User: The target is a phosphoesterase from Archaeoglobales, possibly one domain of it.

Target sequence: MAAMRILIFGDTHIPERADEIPREFTDYLVDFDMVVITGDLTSERVLRFAERVAESVIAVRGNMDDLPLPHSAKFRVEGLSFGVVHGHQVYPRGNREQLEQIALEMDVDVLISGHTHLPDVYRGAKILLNPGSMTGVWGGGAYSTYPSFMVLEVKKGSFRGSLYRLLDEEVTVEQFSF

Starting minibinder: MSELTLEEYARYAKEVPLLRFTGKTKNGRPIEVIVDPSPEVDPDDDEAVAEAFKRLIEFPIKNGRYESVEALN

Predicted starting complex, target first:
Amino acid sequence: MAAMRILIFGDTHIPERADEIPREFTDYLVDFDMVVITGDLTSERVLRFAERVAESVIAVRGNMDDLPLPHSAKFRVEGLSFGVVHGHQVYPRGNREQLEQIALEMDVDVLISGHTHLPDVYRGAKILLNPGSMTGVWGGGAYSTYPSFMVLEVKKGSFRGSLYRLLDEEVTVEQFSF
Amino acid sequence: MSELTLEEYARYAKEVPLLRFTGKTKNGRPIEVIVDPSPEVDPDDDEAVAEAFKRLIEFPIKNGRYESVEALN
Repeated sequence: MAAMRILIFGDTHIPERADEIPREFTDYLVDFDMVVITGDLTSERVLRFAERVAESVIAVRGNMDDLPLPHSAKFRVEGLSFGVVHGHQVYPRGNREQLEQIALEMDVDVLISGHTHLPDVYRGAKILLNPGSMTGVWGGGAYSTYPSFMVLEVKKGSFRGSLYRLLDEEVTVEQFSF
Repeated sequence: MSELTLEEYARYAKEVPLLRFTGKTKNGRPIEVIVDPSPEVDPDDDEAVAEAFKRLIEFPIKNGRYESVEALN
């Protein structure tokens, strides 16, 4: 019984702030069961990329998007429930207490958000995940970012995650689990 | 009513709060996705509302293995 493989990314801002997803990520971005996009894509080109690498694509609307995307989504896989919001709904950006409240209101185990352009892995009353910006572009509030994304492997009510970052042309991976 | 006009899509879009999509993964595992489809367009522009809502319904079906969609009131 294989784990569900989920790609999580967002805040690509293609084409307004970046031309493409970093080529150094290409070999890692293959064959997922699901893709979750946290918003601020902002073009259909990013949706087409997601369609090429996964059978199911969930994307939510970010504050810079004009695409016809939902404001929020939630899904349940392998006994865990996940919520997705862009995160522009909270102030200051990245506020964990407000994000936890959203997770509670959505009745989910894990809330996935973006907007900050800074990856985050946090366990409070709920698990909060933020993949950062896959293109590493400046987001208005963050000082500097490296391109990043996450891959989750979900199985039997738990998951393992990998946070990928591009540092000086090298891909690094930090693993986490809950 | 097998096909809806833009005016009918616009009216429906203004009344539906949530959409539930259900289906299965390639390995036969059930998935359920519930979305808030409220498009950010001028609510008085019926063509914009209808087009946005139509694309919101079509997006998960086109990009996933969803077997049904249900409006949640």

Reply: All structures and outcomes here are computed predictions, as none of these binders has been made or assayed.

User: What does I31V+E40G do to the starting binder?

Reply: It ranks about the same, so the start remains the reference. In the binder's second strand, Val31 only grazes the target, as Ile31 does. Loop residue Glu40 gives up its packing and a salt bridge to target Arg61, while glycine makes a backbone hydrogen bond to target His71. Binder Tyr66 also gains a bond to target Ser56, so gains may offset losses.

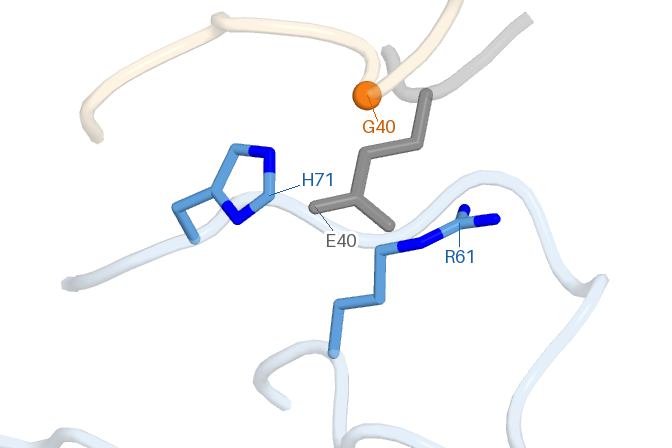
E40G beside target Arg61 and His71, with the old side chain gray, the new residue orange and target residues blue. Here and below, any dashes link polar atoms that lie close in one sampled model; the description keeps to bonds found in a majority of the models.

User: And P39L+N63Y?

Reply: This variant outperforms the start in silico and becomes the reference. Loop position 39 has no lasting target contact with either residue. In the second helix, Asn63 rests against target Glu51, whereas Tyr63 lies against target Glu44 and Leu47 and hydrogen-bonds to Glu44. A ring tipped with a hydroxyl plausibly suits this partly greasy, partly acidic patch, though the two substitutions are not separated.

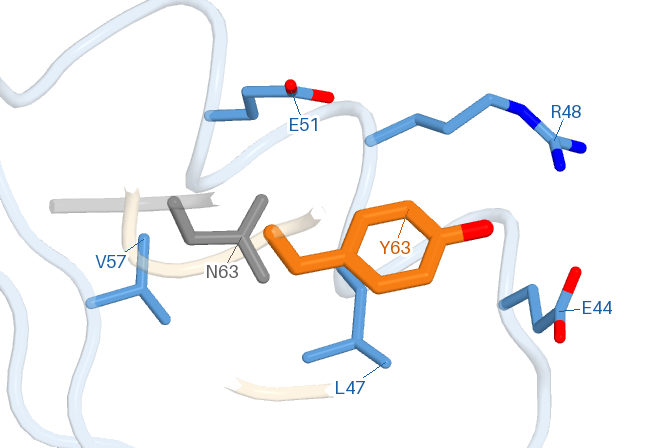
N63Y among target Glu44, Leu47, Arg48, Glu51 and Val57.

User: How does S38V+Y63Q fare?

Reply: It ranks far worse than the reference. Val38, in a binder loop, sits closer against target His71 than serine does. Gln63, however, loses the tyrosine's contacts and merely brushes target Glu51, and binder Phe59 loses its packing with target Glu44, Leu67 and Pro68. The ring may help seat the helix, but Val38 could share the blame.

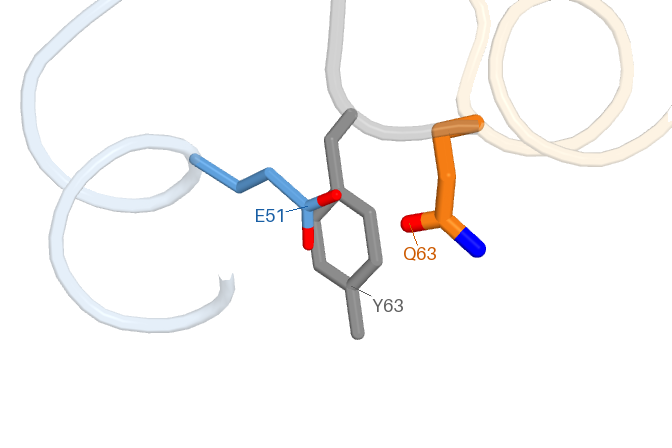
Y63Q near target Glu51, with the old binder laid onto the new pose.

User: What about R29A+V35R, both in the second strand?

Reply: The pair is inferior by the score. Ala29 gives up the arginine's packing with target Met1 and Met4, its hydrogen bond to Ala2 and its salt bridge to Glu78. Val35 fits against target Pro70 and Ala73, while Arg35 reaches Leu69, Pro70 and the Pro68 backbone. The pose shifts, and binder Val33 leaves target Ile58. A long, charged residue may fit this nonpolar spot poorly, though either substitution could be responsible.

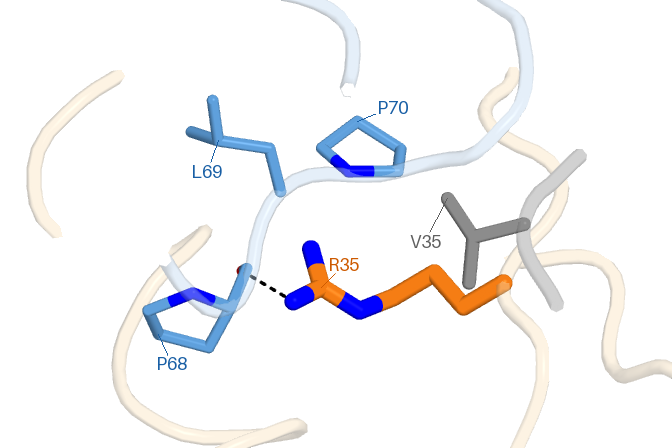
V35R by target Pro68, Leu69 and Pro70, with the old binder laid onto the new pose.

User: What happens with K26L+R55H?

Reply: It underperforms in silico. Before and after, binder loop position 26 lies against target Glu55, and helix position 55 against target Pro68, so the contacts don't explain the drop.

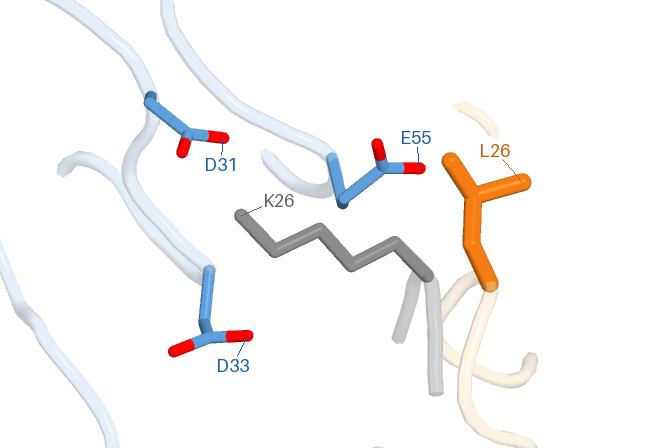
K26L near target Asp31, Asp33 and Glu55.

User: And E40F+Y63R?

Reply: This one ranks far worse. In the reference, binder Glu40 engages target Arg61 and His71, and Tyr63 covers target Glu44 and Leu47. The variant cannot be placed reliably on the target, so its contacts are unknown. Since an earlier variant tolerates losing Glu40, suspicion falls on replacing the tyrosine, although a bulky Phe40 may also hurt.

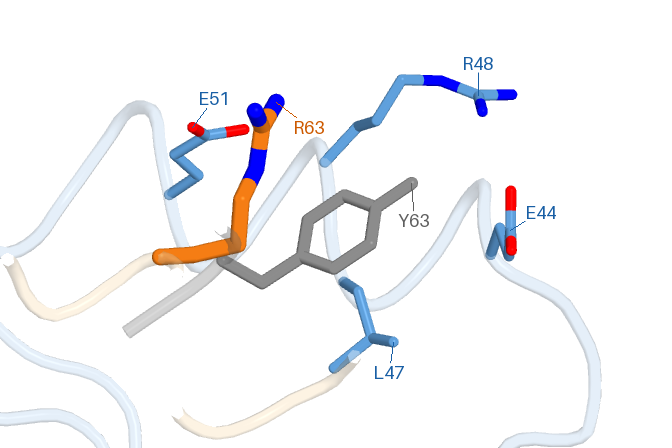
Y63R laid onto the earlier design's pose, with target Glu44, Leu47, Arg48 and Glu51.

User: How does K26H+R65K compare?

Reply: It is about level by the score, and the reference stays. His26 keeps the packing against target Glu55 and adds hydrogen bonds to it. In the loop after the second helix, Lys65 reproduces the arginine's bonds to the backbone of target Glu51 and Ala54, as one long, basic donor often can for another.

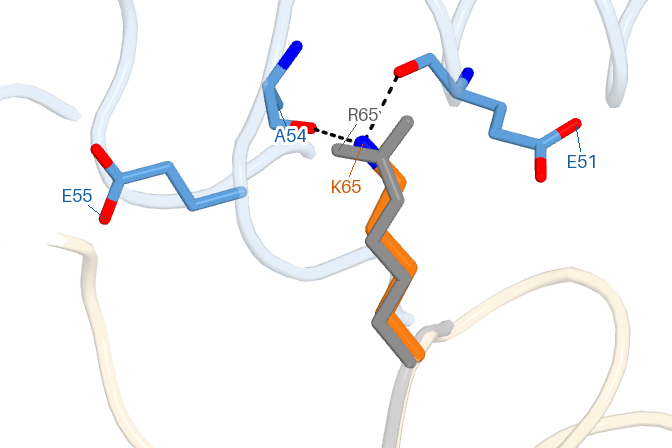
R65K beside target Glu51, Ala54 and Glu55.

User: What does D36E do alone?

Reply: It ranks better and is carried into the reference. This second-strand position keeps its backbone pairing with target His71 and Ser72, and the longer glutamate also leans on His71 and hydrogen-bonds to Ser72. Binder Ser38 settles against target Pro70 and His71, while Glu40 loses its salt bridge. The gain could reflect the extra reach, or the removal of aspartate, which is generally a poor strand former.

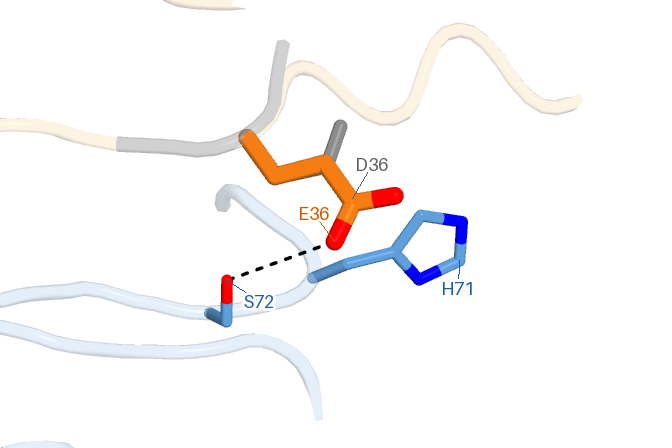
D36E with target His71 and Ser72.

User: And S38A+P60V?

Reply: Superior by the score, this variant becomes the reference. Ala38 touches target Pro70 and His71 just as serine does, and Val60 in the second helix skims Pro70, where proline has no stable contact. More changes elsewhere: binder Glu40 regains its salt bridge to target Arg61, Lys62 forms one with target Glu44, and Tyr63 pairs its backbone with target Val57. Removing a proline may let the helix settle, but neither substitution is isolated.

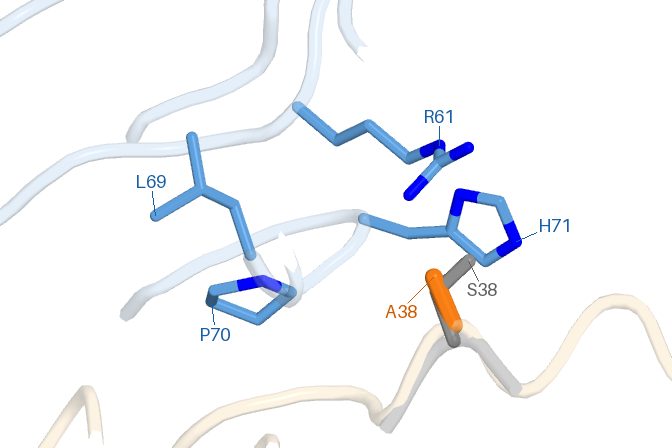
S38A among target Arg61, Leu69, Pro70 and His71.

User: What comes of K26R+G64S?

Reply: The variant underperforms in silico. Arg26 trades a backbone hydrogen bond for salt bridges with target Asp31 and Glu55. At the end of the second helix, Gly64 bonds through its backbone to target Ser56, whereas Ser64 bonds to target Val57, and binder Tyr63 loses its pairing with that residue. A side chain at 64 may disturb this close approach, though the pair leaves the cause open.

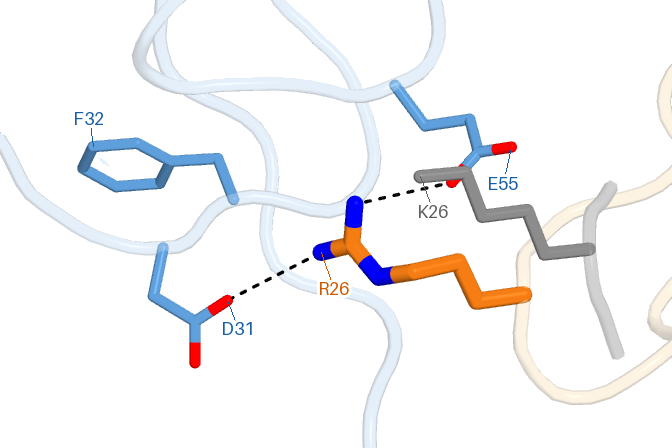
K26R near target Asp31, Phe32 and Glu55.

User: What about G64A by itself?

Reply: It is far inferior by the score. Ala64 loses the backbone bond to target Ser56 and makes only glancing contact with Glu55, Ser56 and Val57. Binder Thr25 and Lys26 also lose contacts with target Glu55. Since only a methyl group is added, the position probably needs glycine's small size or the backbone angles it permits at a helix end.

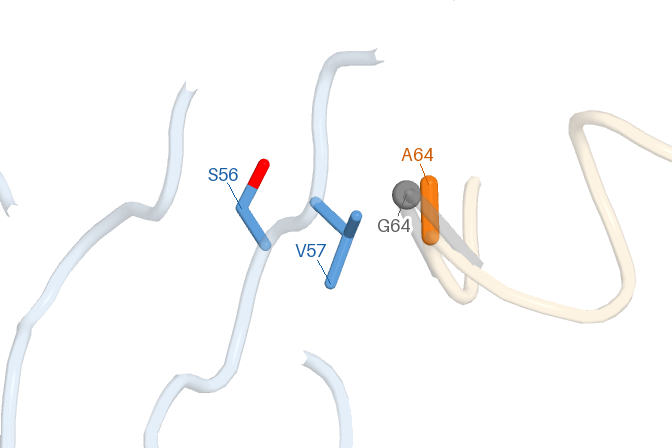
G64A beside target Ser56 and Val57.

User: How does E36A do?

Reply: It ranks about the same, so Glu36 stays. Alanine retains the backbone pairing with target His71 and Ser72 but lacks the side-chain contacts, while binder Val33 gains packing with target Ala73. The glutamate's extra contacts thus look dispensable, and the benefit of D36E may come more from removing aspartate.

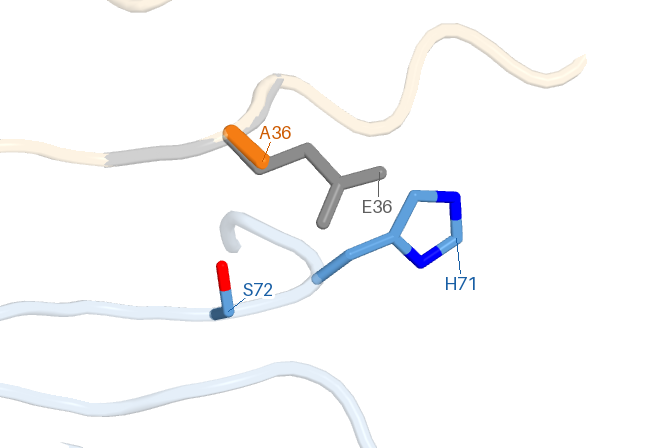
E36A with target His71 and Ser72.

User: And L56F, in the second helix?

Reply: That substitution ranks worse. Leu56 rests on target Pro70, and phenylalanine spreads across Pro68, Leu69 and Pro70. Yet binder Ala38 comes off Pro70, and Lys62 loses its salt bridge to target Glu44. The larger ring may win its contacts by unsettling its neighbours.

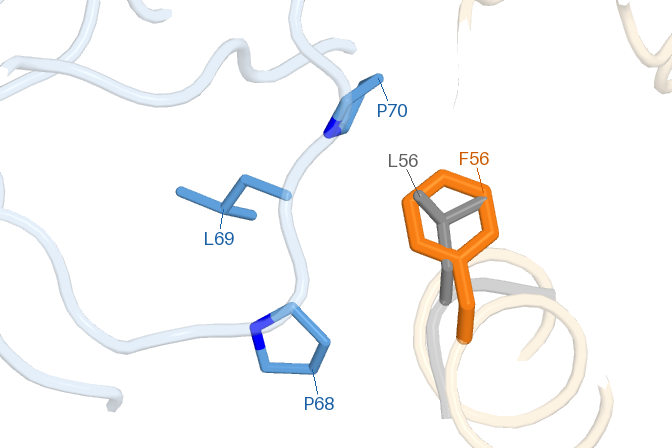
L56F against target Pro68, Leu69 and Pro70.

User: What does K26R do on its own?

Reply: It roughly ties with the reference in silico and is not kept. Arginine makes the same packing and backbone bond with target Glu55 as lysine. This points to Ser64 as the likely liability in K26R+G64S.

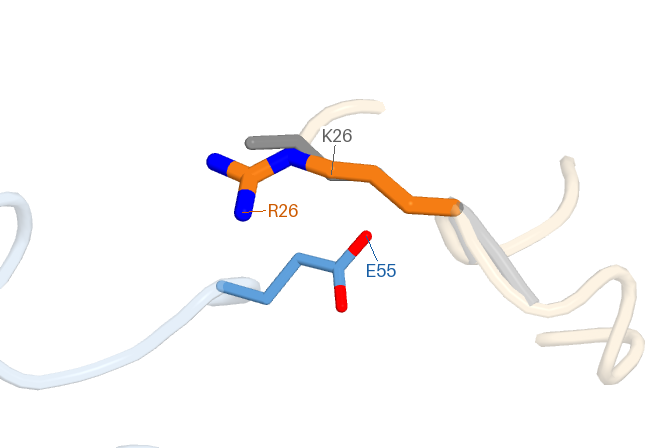
K26R beside target Glu55.

User: And K26N+R65A?

Reply: The ranking is essentially unchanged, and the reference holds. Asn26 still lies against target Glu55 and hydrogen-bonds to it, while Ala65 loses the arginine's bond to that residue's backbone. Neither binder position appears to need a positive charge.

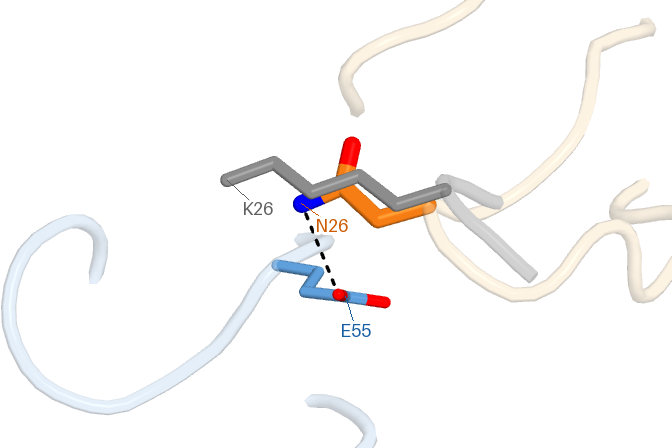
K26N beside target Glu55.

User: Which design is best overall?

Reply: The one carrying D36E+S38A+P39L+P60V+N63Y, which ranks far better than the start and has a confidently predicted interface.

Its sequence: MSELTLEEYARYAKEVPLLRFTGKTKNGRPIEVIVEPALEVDPDDDEAVAEAFKRLIEFVIKYGRYESVEALN

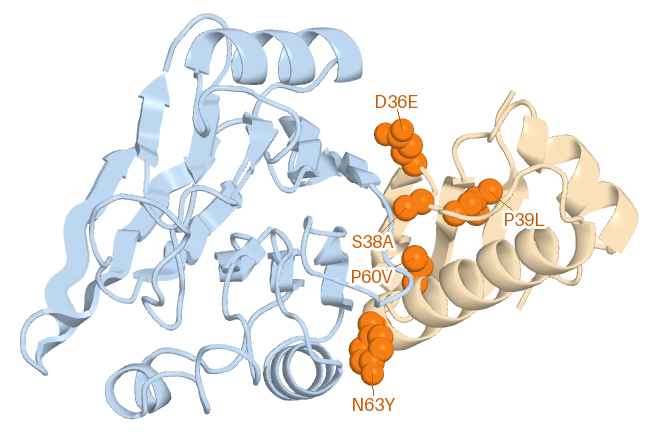
The final complex, with the target pale blue, the binder pale orange and side chains that differ from the start as orange spheres.

User: What does this target want from a binder?

Reply: The predictions favor a strand and a helix working together. The binder's second strand pairs its backbone with target Lys74 through Ile34, and with His71 and Ser72 through position 36, where glutamate or alanine appears preferable to aspartate. Compact, nonpolar Val33 and Val35 cover target Ile58, Pro70 and Ala73. In the following loop, Ala38 meets target Pro70 and His71, and Glu40 makes a possibly dispensable salt bridge to target Arg61.

On the helix, the favored design puts leucine at 56 against target Pro70, aromatic Phe59 and Tyr63 over target Glu44 and Leu47, basic Lys62 beside Glu44, and glycine at 64 against target Ser56. Binder positions 26 and 65 are more permissive, with several polar residues tolerated at 26 and lysine or alanine at 65.

The predictions most clearly disfavor a side chain at binder position 64 and phenylalanine at 56. On the weaker evidence of paired substitutions, they also argue against replacing Tyr63, and against R29A+V35R and K26L+R55H.